# Substitutions in a minibinder against competence/damage-inducible protein

Target, competence/damage-inducible protein (possibly a single domain of it): MRRVGKDELMQREEREENAVGSAAAGVVHSLVQRHETLATVESLTGGLLSASIVEIAGVSGTYRGGLVVYATELKATLAGVPADLLAERGPVDPDVALALAEGGRQRCGADWGLATTGVAGPEPQDGKPVGLVYVAVAGPGGGEVRQLDLDGGRDHVRSAAVVEALRLLAERIHAADEAARDGVGTAGAGRR

Starting minibinder: FERIRAKVEPFGEMKRITVYDKDGKFPVAIIIINDEGLSPEEFRKILEHRLEGVDAGVEIMDQ

Folding the sequences together gives this model.
Amino acid sequence: MRRVGKDELMQREEREENAVGSAAAGVVHSLVQRHETLATVESLTGGLLSASIVEIAGVSGTYRGGLVVYATELKATLAGVPADLLAERGPVDPDVALALAEGGRQRCGADWGLATTGVAGPEPQDGKPVGLVYVAVAGPGGGEVRQLDLDGGRDHVRSAAVVEALRLLAERIHAADEAARDGVGTAGAGRR
Amino acid sequence: FERIRAKVEPFGEMKRITVYDKDGKFPVAIIIINDEGLSPEEFRKILEHRLEGVDAGVEIMDQ
């Protein structure tokens, strides 16, 4: 499905705005309870992720800031992605996404880093199809990346990427809570 | 020598800094800084640190 009807598009957009707000609120509230901080690094989402977070009341004690890096070379110079990795893999890559998340975490002095990179369209990029997106989390227990294969137009791809990035972060925060209560599982799981 | 231009504007309770190409025409990056409790001097130092990876100097444009 490459296109949707006018009414379906309008309803999808309203659901996406609600989902973004709910996911952002959930993450911010969880981090406030943990006394932990977050930084973001965005490419295709263009500031939508940071805007969704800044909108949440009480965020100033939690959100350290972030980066939107449009130019590929700035992923290295501003976000700290190893230049040879970026030259070899290009900007739309799971290892680059992980490096973006870790770079944001380090550069902003946060406990968690959250990154998005991918192809929003309307054209493919560097042989990668529209809708290919990587979202990545870096945190105290290590990192995780998730590949997304999103449908729809540019606005939908960007909004869905924001929601999925926030959901991945929520899952990683929850996993950290589970590990802290168990005590034993965290030590074993984090080493791999 | 080349200089990177940047525009600073409010962004919620924070600051958003748009960094432009050397011609000042196209945004190449955005930096978001949580400047709560910072003096203007402290804010500038943080911004300069975030931009240390960029070889060119930075010129702050009027908002």

All structures and binding outcomes described here were predicted by computer, and none was measured.

1. M14I: a far worse binder, by prediction. In the starting design, Met14, on the binder's second strand, lay against the target's Tyr63. With isoleucine there, the complex could not be modelled reliably. Both residues are hydrophobic, but isoleucine branches close to the backbone and may have lacked the reach and flexibility of methionine. The starting design remained the running best.

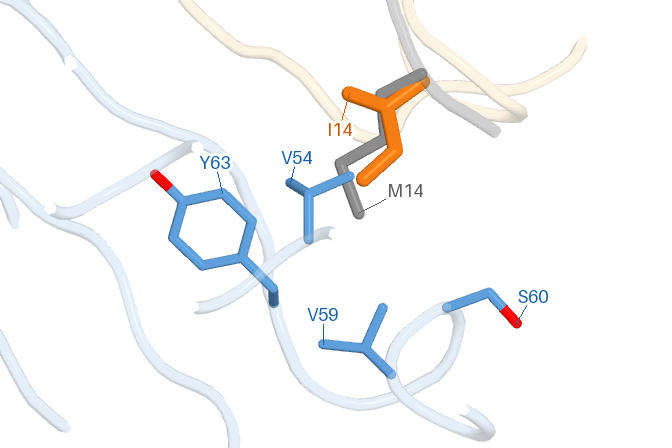
M14I beside target Val54, Val59, Ser60 and Tyr63, with the old side chain gray, the new one orange and target residues blue, as in all the close-ups. Each close-up shows one of several predicted models, with close polar atoms joined by dashes; the text goes by what most predictions agree on, which may be fewer bonds.

2. The F11G variant was predicted to bind much less tightly than the running best. Phe11, on the binder's first strand, had covered Ser50, Ala51 and Val54 on a target helix, and the variant had no dependable binding geometry. Glycine removes the whole side chain and loosens the backbone, so it probably cost both buried surface and strand stability. Phe11 was kept.

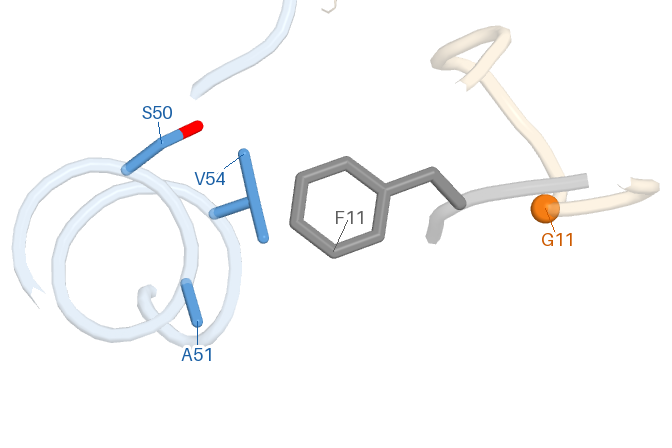
F11G with target Ser50, Ala51 and Val54.

3. With A29F, the binder likely ranked below the running best. Ala29, on the binder's third strand, had only grazed the target's Val68, Tyr70, Leu74 and Leu78. Such light contact can suggest a cavity worth filling, but the phenylalanine variant found no convincing placement. The space was probably too tight for a ring, and alanine stayed.

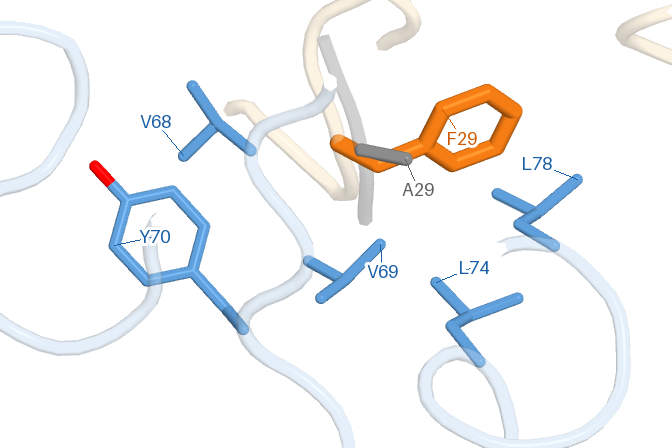
A29F among target Val68, Val69, Tyr70, Leu74 and Leu78.

4. In the M14V variant, predicted recognition of the target was poorer. The shorter valine lost methionine's contact with target Tyr63 and merely brushed Val54. Binder Glu13 gained a hydrogen bond to the backbone of target Ser60, which evidently did not compensate. The contacts did not explain why valine fared less badly than isoleucine. Met14 was retained.

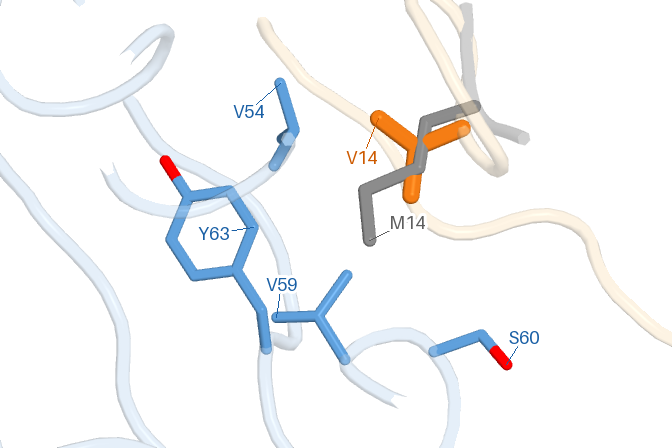
M14V with target Val54, Val59, Ser60 and Tyr63.

5. Computed against the running best, I31D was negative for binding. Ile31, on the binder's third strand, had rested against target Leu67. Aspartate still touched that leucine, but a carboxylate is costly to strip of water and makes a poor partner for a hydrocarbon side chain. Binder Arg50 also came close to target Arg107, a potentially repulsive pairing of positive charges. The substitution was dropped.

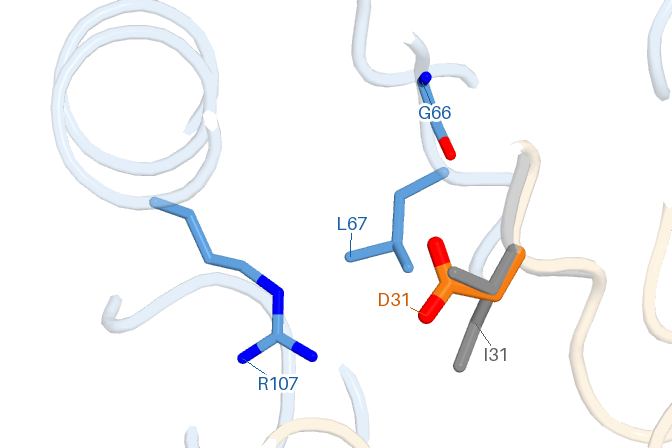
I31D with target Gly66, Leu67 and Arg107.

6. Bearing the M14R substitution, the binder was expected to bind far less strongly. Methionine's contact with target Tyr63 gave way to a complex too uncertain to interpret. Arginine is also long and flexible, so length alone seemed insufficient here; its bulky, charged tip probably suited this largely nonpolar spot badly. The running best was unchanged.

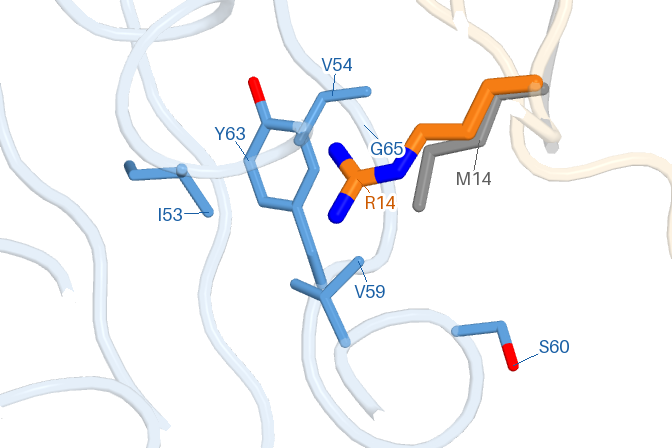
M14R laid onto the earlier design's pose, with target Ile53, Val54, Val59, Ser60, Tyr63 and Gly65.

7. M14W: a much worse binder in the prediction. Tryptophan offered plenty of hydrophobic surface for target Tyr63, yet no credible bound arrangement emerged. Its rigid double ring may not have fitted where methionine could bend. Taken together, the substitutions at position 14 suggested a need for a slender, flexible, uncharged side chain, and Met14 stayed.

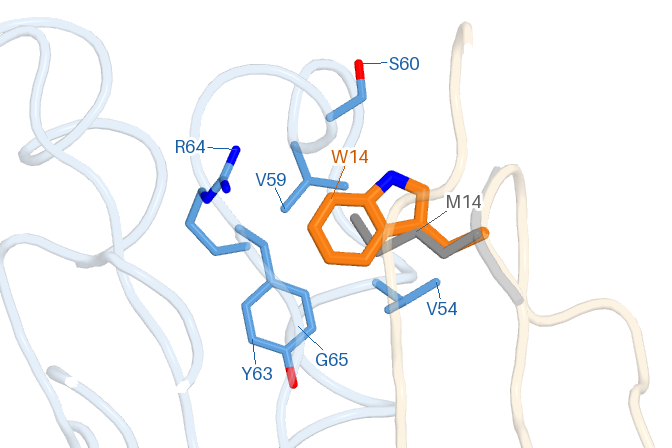
M14W laid onto the earlier design's pose, with target Val54, Val59, Ser60, Tyr63, Arg64 and Gly65.

8. The I32T variant was modelled as binding less tightly than the running best. Ile32, on the binder's third strand, had covered target Gly65 and Gly66 while forming a backbone hydrogen bond with Gly66. With threonine, the binder's position became uncertain. Threonine can make the same backbone bond, so the loss probably came from its smaller, more polar side chain, a poorer cover for the bare surface that glycines present. Ile32 was kept.

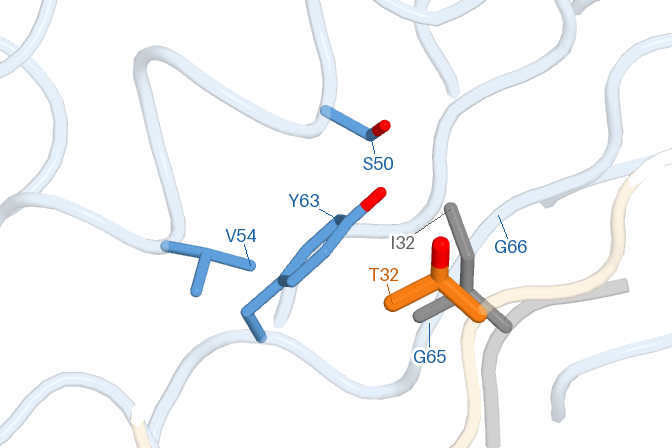
I32T with target Ser50, Val54, Tyr63, Gly65 and Gly66.

9. With A56E, the binder likely ranked above the running best. Position 56, on a binder helix, had no persistent contact with the target as either alanine or glutamate, so its contacts did not explain the gain. An effect on the helix itself or on the binder's overall charge was possible. This variant became the running best.

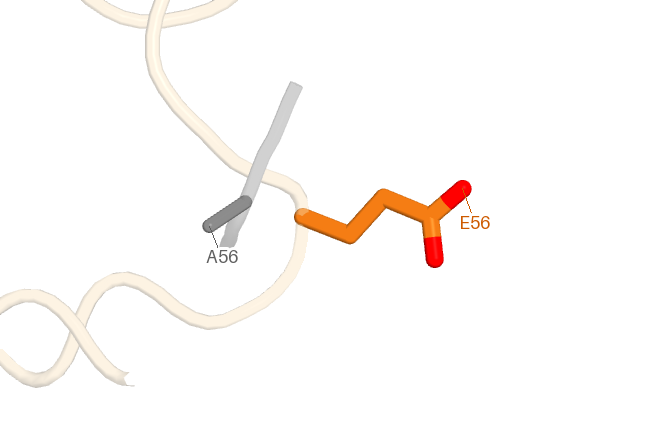
A56E, with no target residue near enough to be drawn.

10. In the V28F+I31P variant, predicted recognition of the target was far poorer. In the running best, binder Val28 had touched target Leu74 and made a backbone hydrogen bond with Tyr70, while Ile31 met Leu67. The variant could not be placed with any assurance. Proline lacks a backbone NH and tends to distort strands, and phenylalanine may have crowded Leu74, but their effects could not be separated. Neither was carried forward.

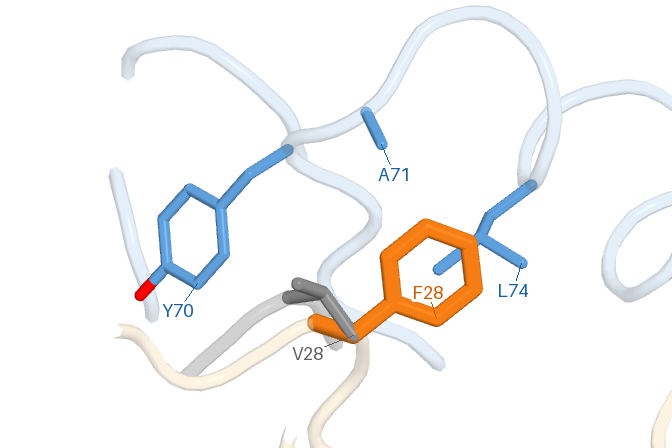
V28F laid onto the earlier design's pose, with target Tyr70, Ala71 and Leu74.

11. Computed against the running best, T18R+G57A was positive for binding. Position 18, on the binder's second strand, made no lasting target contact before or after. On the binder's helix, Gly57 had made none either, whereas Ala57 lightly touched target Leu74. Alanine favors a helix more than glycine does and adds a little nonpolar surface, which may have helped, although neither substitution was tried alone. Both joined A56E in the running best.

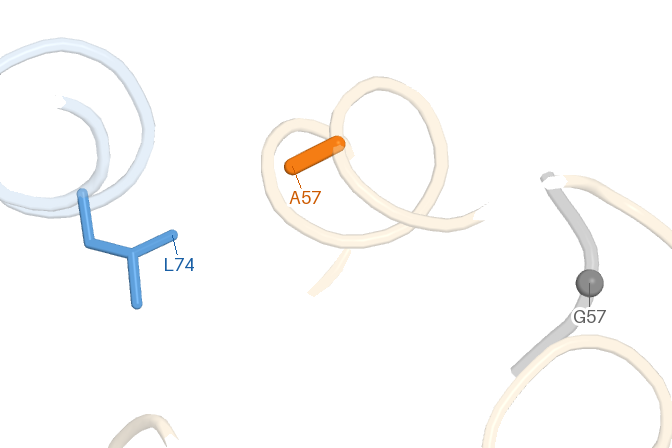
G57A next to target Leu74, with the old binder laid onto the new pose.

12. Bearing E13N+P27K, the binder was predicted to bind much less strongly. Both positions lay in binder loops, where Glu13 had hydrogen-bonded to target Ser60 and Pro27 had just skimmed Tyr70. No trustworthy complex was obtained for the variant. The shorter, neutral asparagine may have missed Ser60, or losing proline may have loosened the loop leading into the third strand. The cause remained unresolved, and both substitutions were discarded.

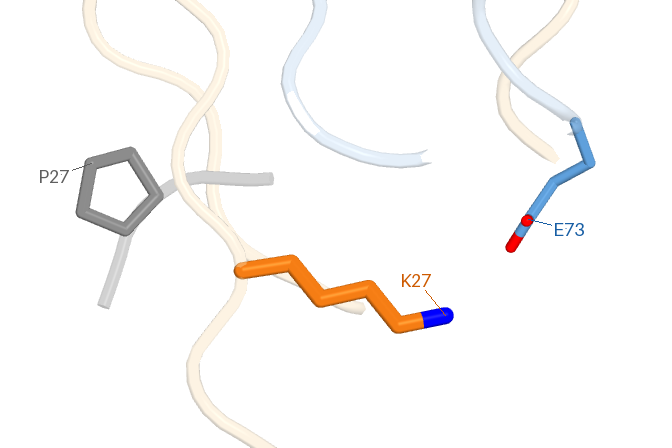
P27K laid onto the earlier design's pose, with target Glu73.

13. I31N: a far worse predicted binder. Isoleucine's contact with target Leu67 was replaced by an ill-defined interface. Asparagine is neutral, so the earlier loss with aspartate was probably about more than charge. Both are polar and less suited to strands than isoleucine, though the contacts did not show why the drop was steeper here. Ile31 stayed.

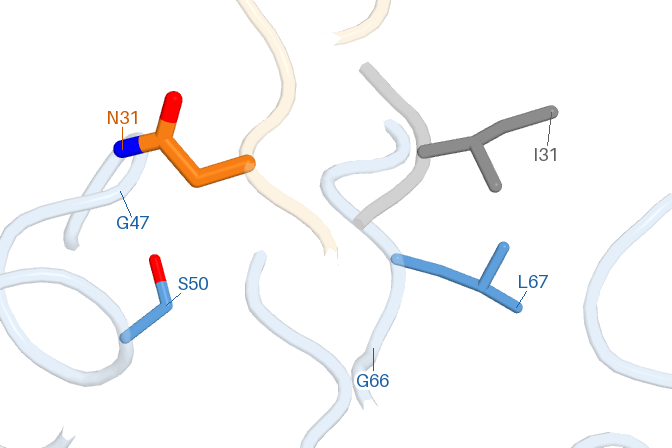
I31N laid onto the earlier design's pose, with target Gly47, Ser50, Gly66 and Leu67.

14. The D55E variant was expected to bind more tightly than the running best. Neither residue at this position on the binder's helix touched the target consistently, so no direct contact accounted for the result. Glutamate keeps the charge of aspartate but suits a helix better, and may have steadied the binder's fold. D55E was carried forward.

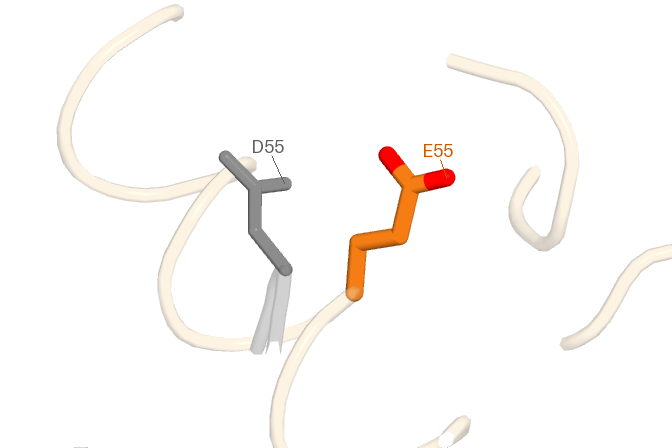
D55E, with no target residue within drawing range.

15. With R50H, the binder likely ranked above the running best. By this stage Arg50, on the binder's helix, had only marginal contact with target Leu78 and Arg107. His50 both leaned against Arg107 and hydrogen-bonded to it. Histidine is mostly neutral and can accept a hydrogen bond, so it probably suited an arginine better than a second positive charge did. Elsewhere, binder Ala29 settled against target Leu74, while the Gly53 backbone hydrogen-bonded to target Thr77 and Glu56 also met that threonine, suggesting a more closely seated helix. R50H was kept.

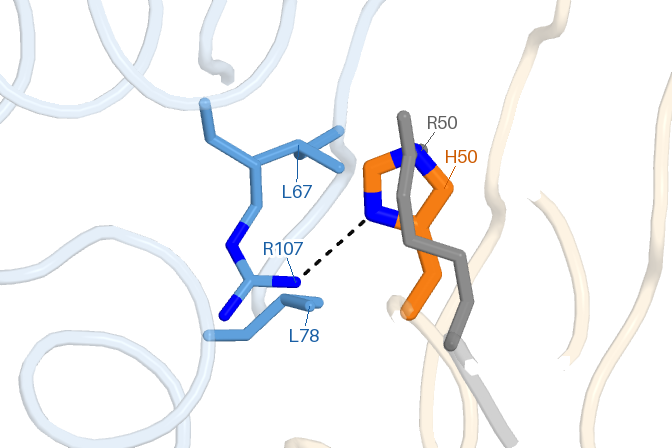
R50H with target Leu67, Leu78 and Arg107.

The best design overall carried T18R+R50H+D55E+A56E+G57A. It was predicted to be a far better binder than the starting design, with a confidently modelled interface.

Final minibinder: FERIRAKVEPFGEMKRIRVYDKDGKFPVAIIIINDEGLSPEEFRKILEHHLEGVEEAVEIMDQ

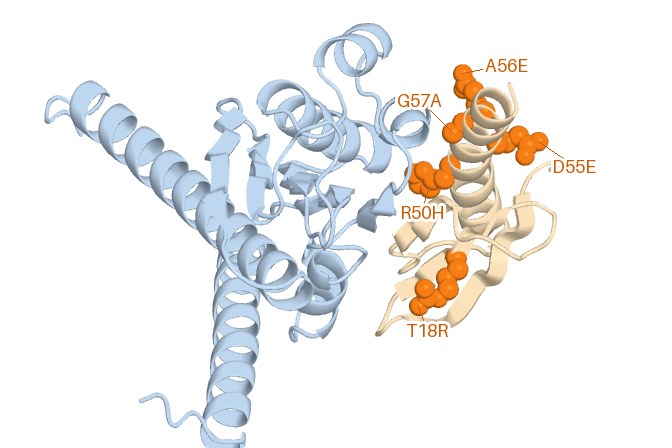
The whole final complex, with the target pale blue, the binder pale orange and the side chains that differ from the start as orange spheres.

The predictions favored a binder that paired a strand with the target's strand, through backbone hydrogen bonds from binder Ile30 to target Val68 and from binder Ile32 to target Gly66. Hydrophobic, strand-forming side chains suited this stretch, with Ile31 against target Leu67 and Ile32 over the glycines. Beside them, the target appeared to want a small residue at binder position 29, a large nonpolar one such as Phe11 over its Ser50, Ala51 and Val54, and the flexible Met14 against its Val59 and Tyr63. Binder Glu13, Asn34 and Glu36 supplied hydrogen bonds around target Ser60, Tyr63 and Arg64, although none was tested alone.

The final model also laid the binder's helix along the target, with binder Val54, Ala57, Ile60 and Met61 covering the surface formed by target Ala71, Glu73, Leu74, Thr77 and Leu78. Here the predictions favored histidine at position 50 facing target Arg107, glutamate at 55 and 56, and alanine at 57 in company with Arg18. They argued against glycine at 11, β-branched, charged or bulky replacements for Met14, a large ring at 29, and polar side chains at 31 or 32.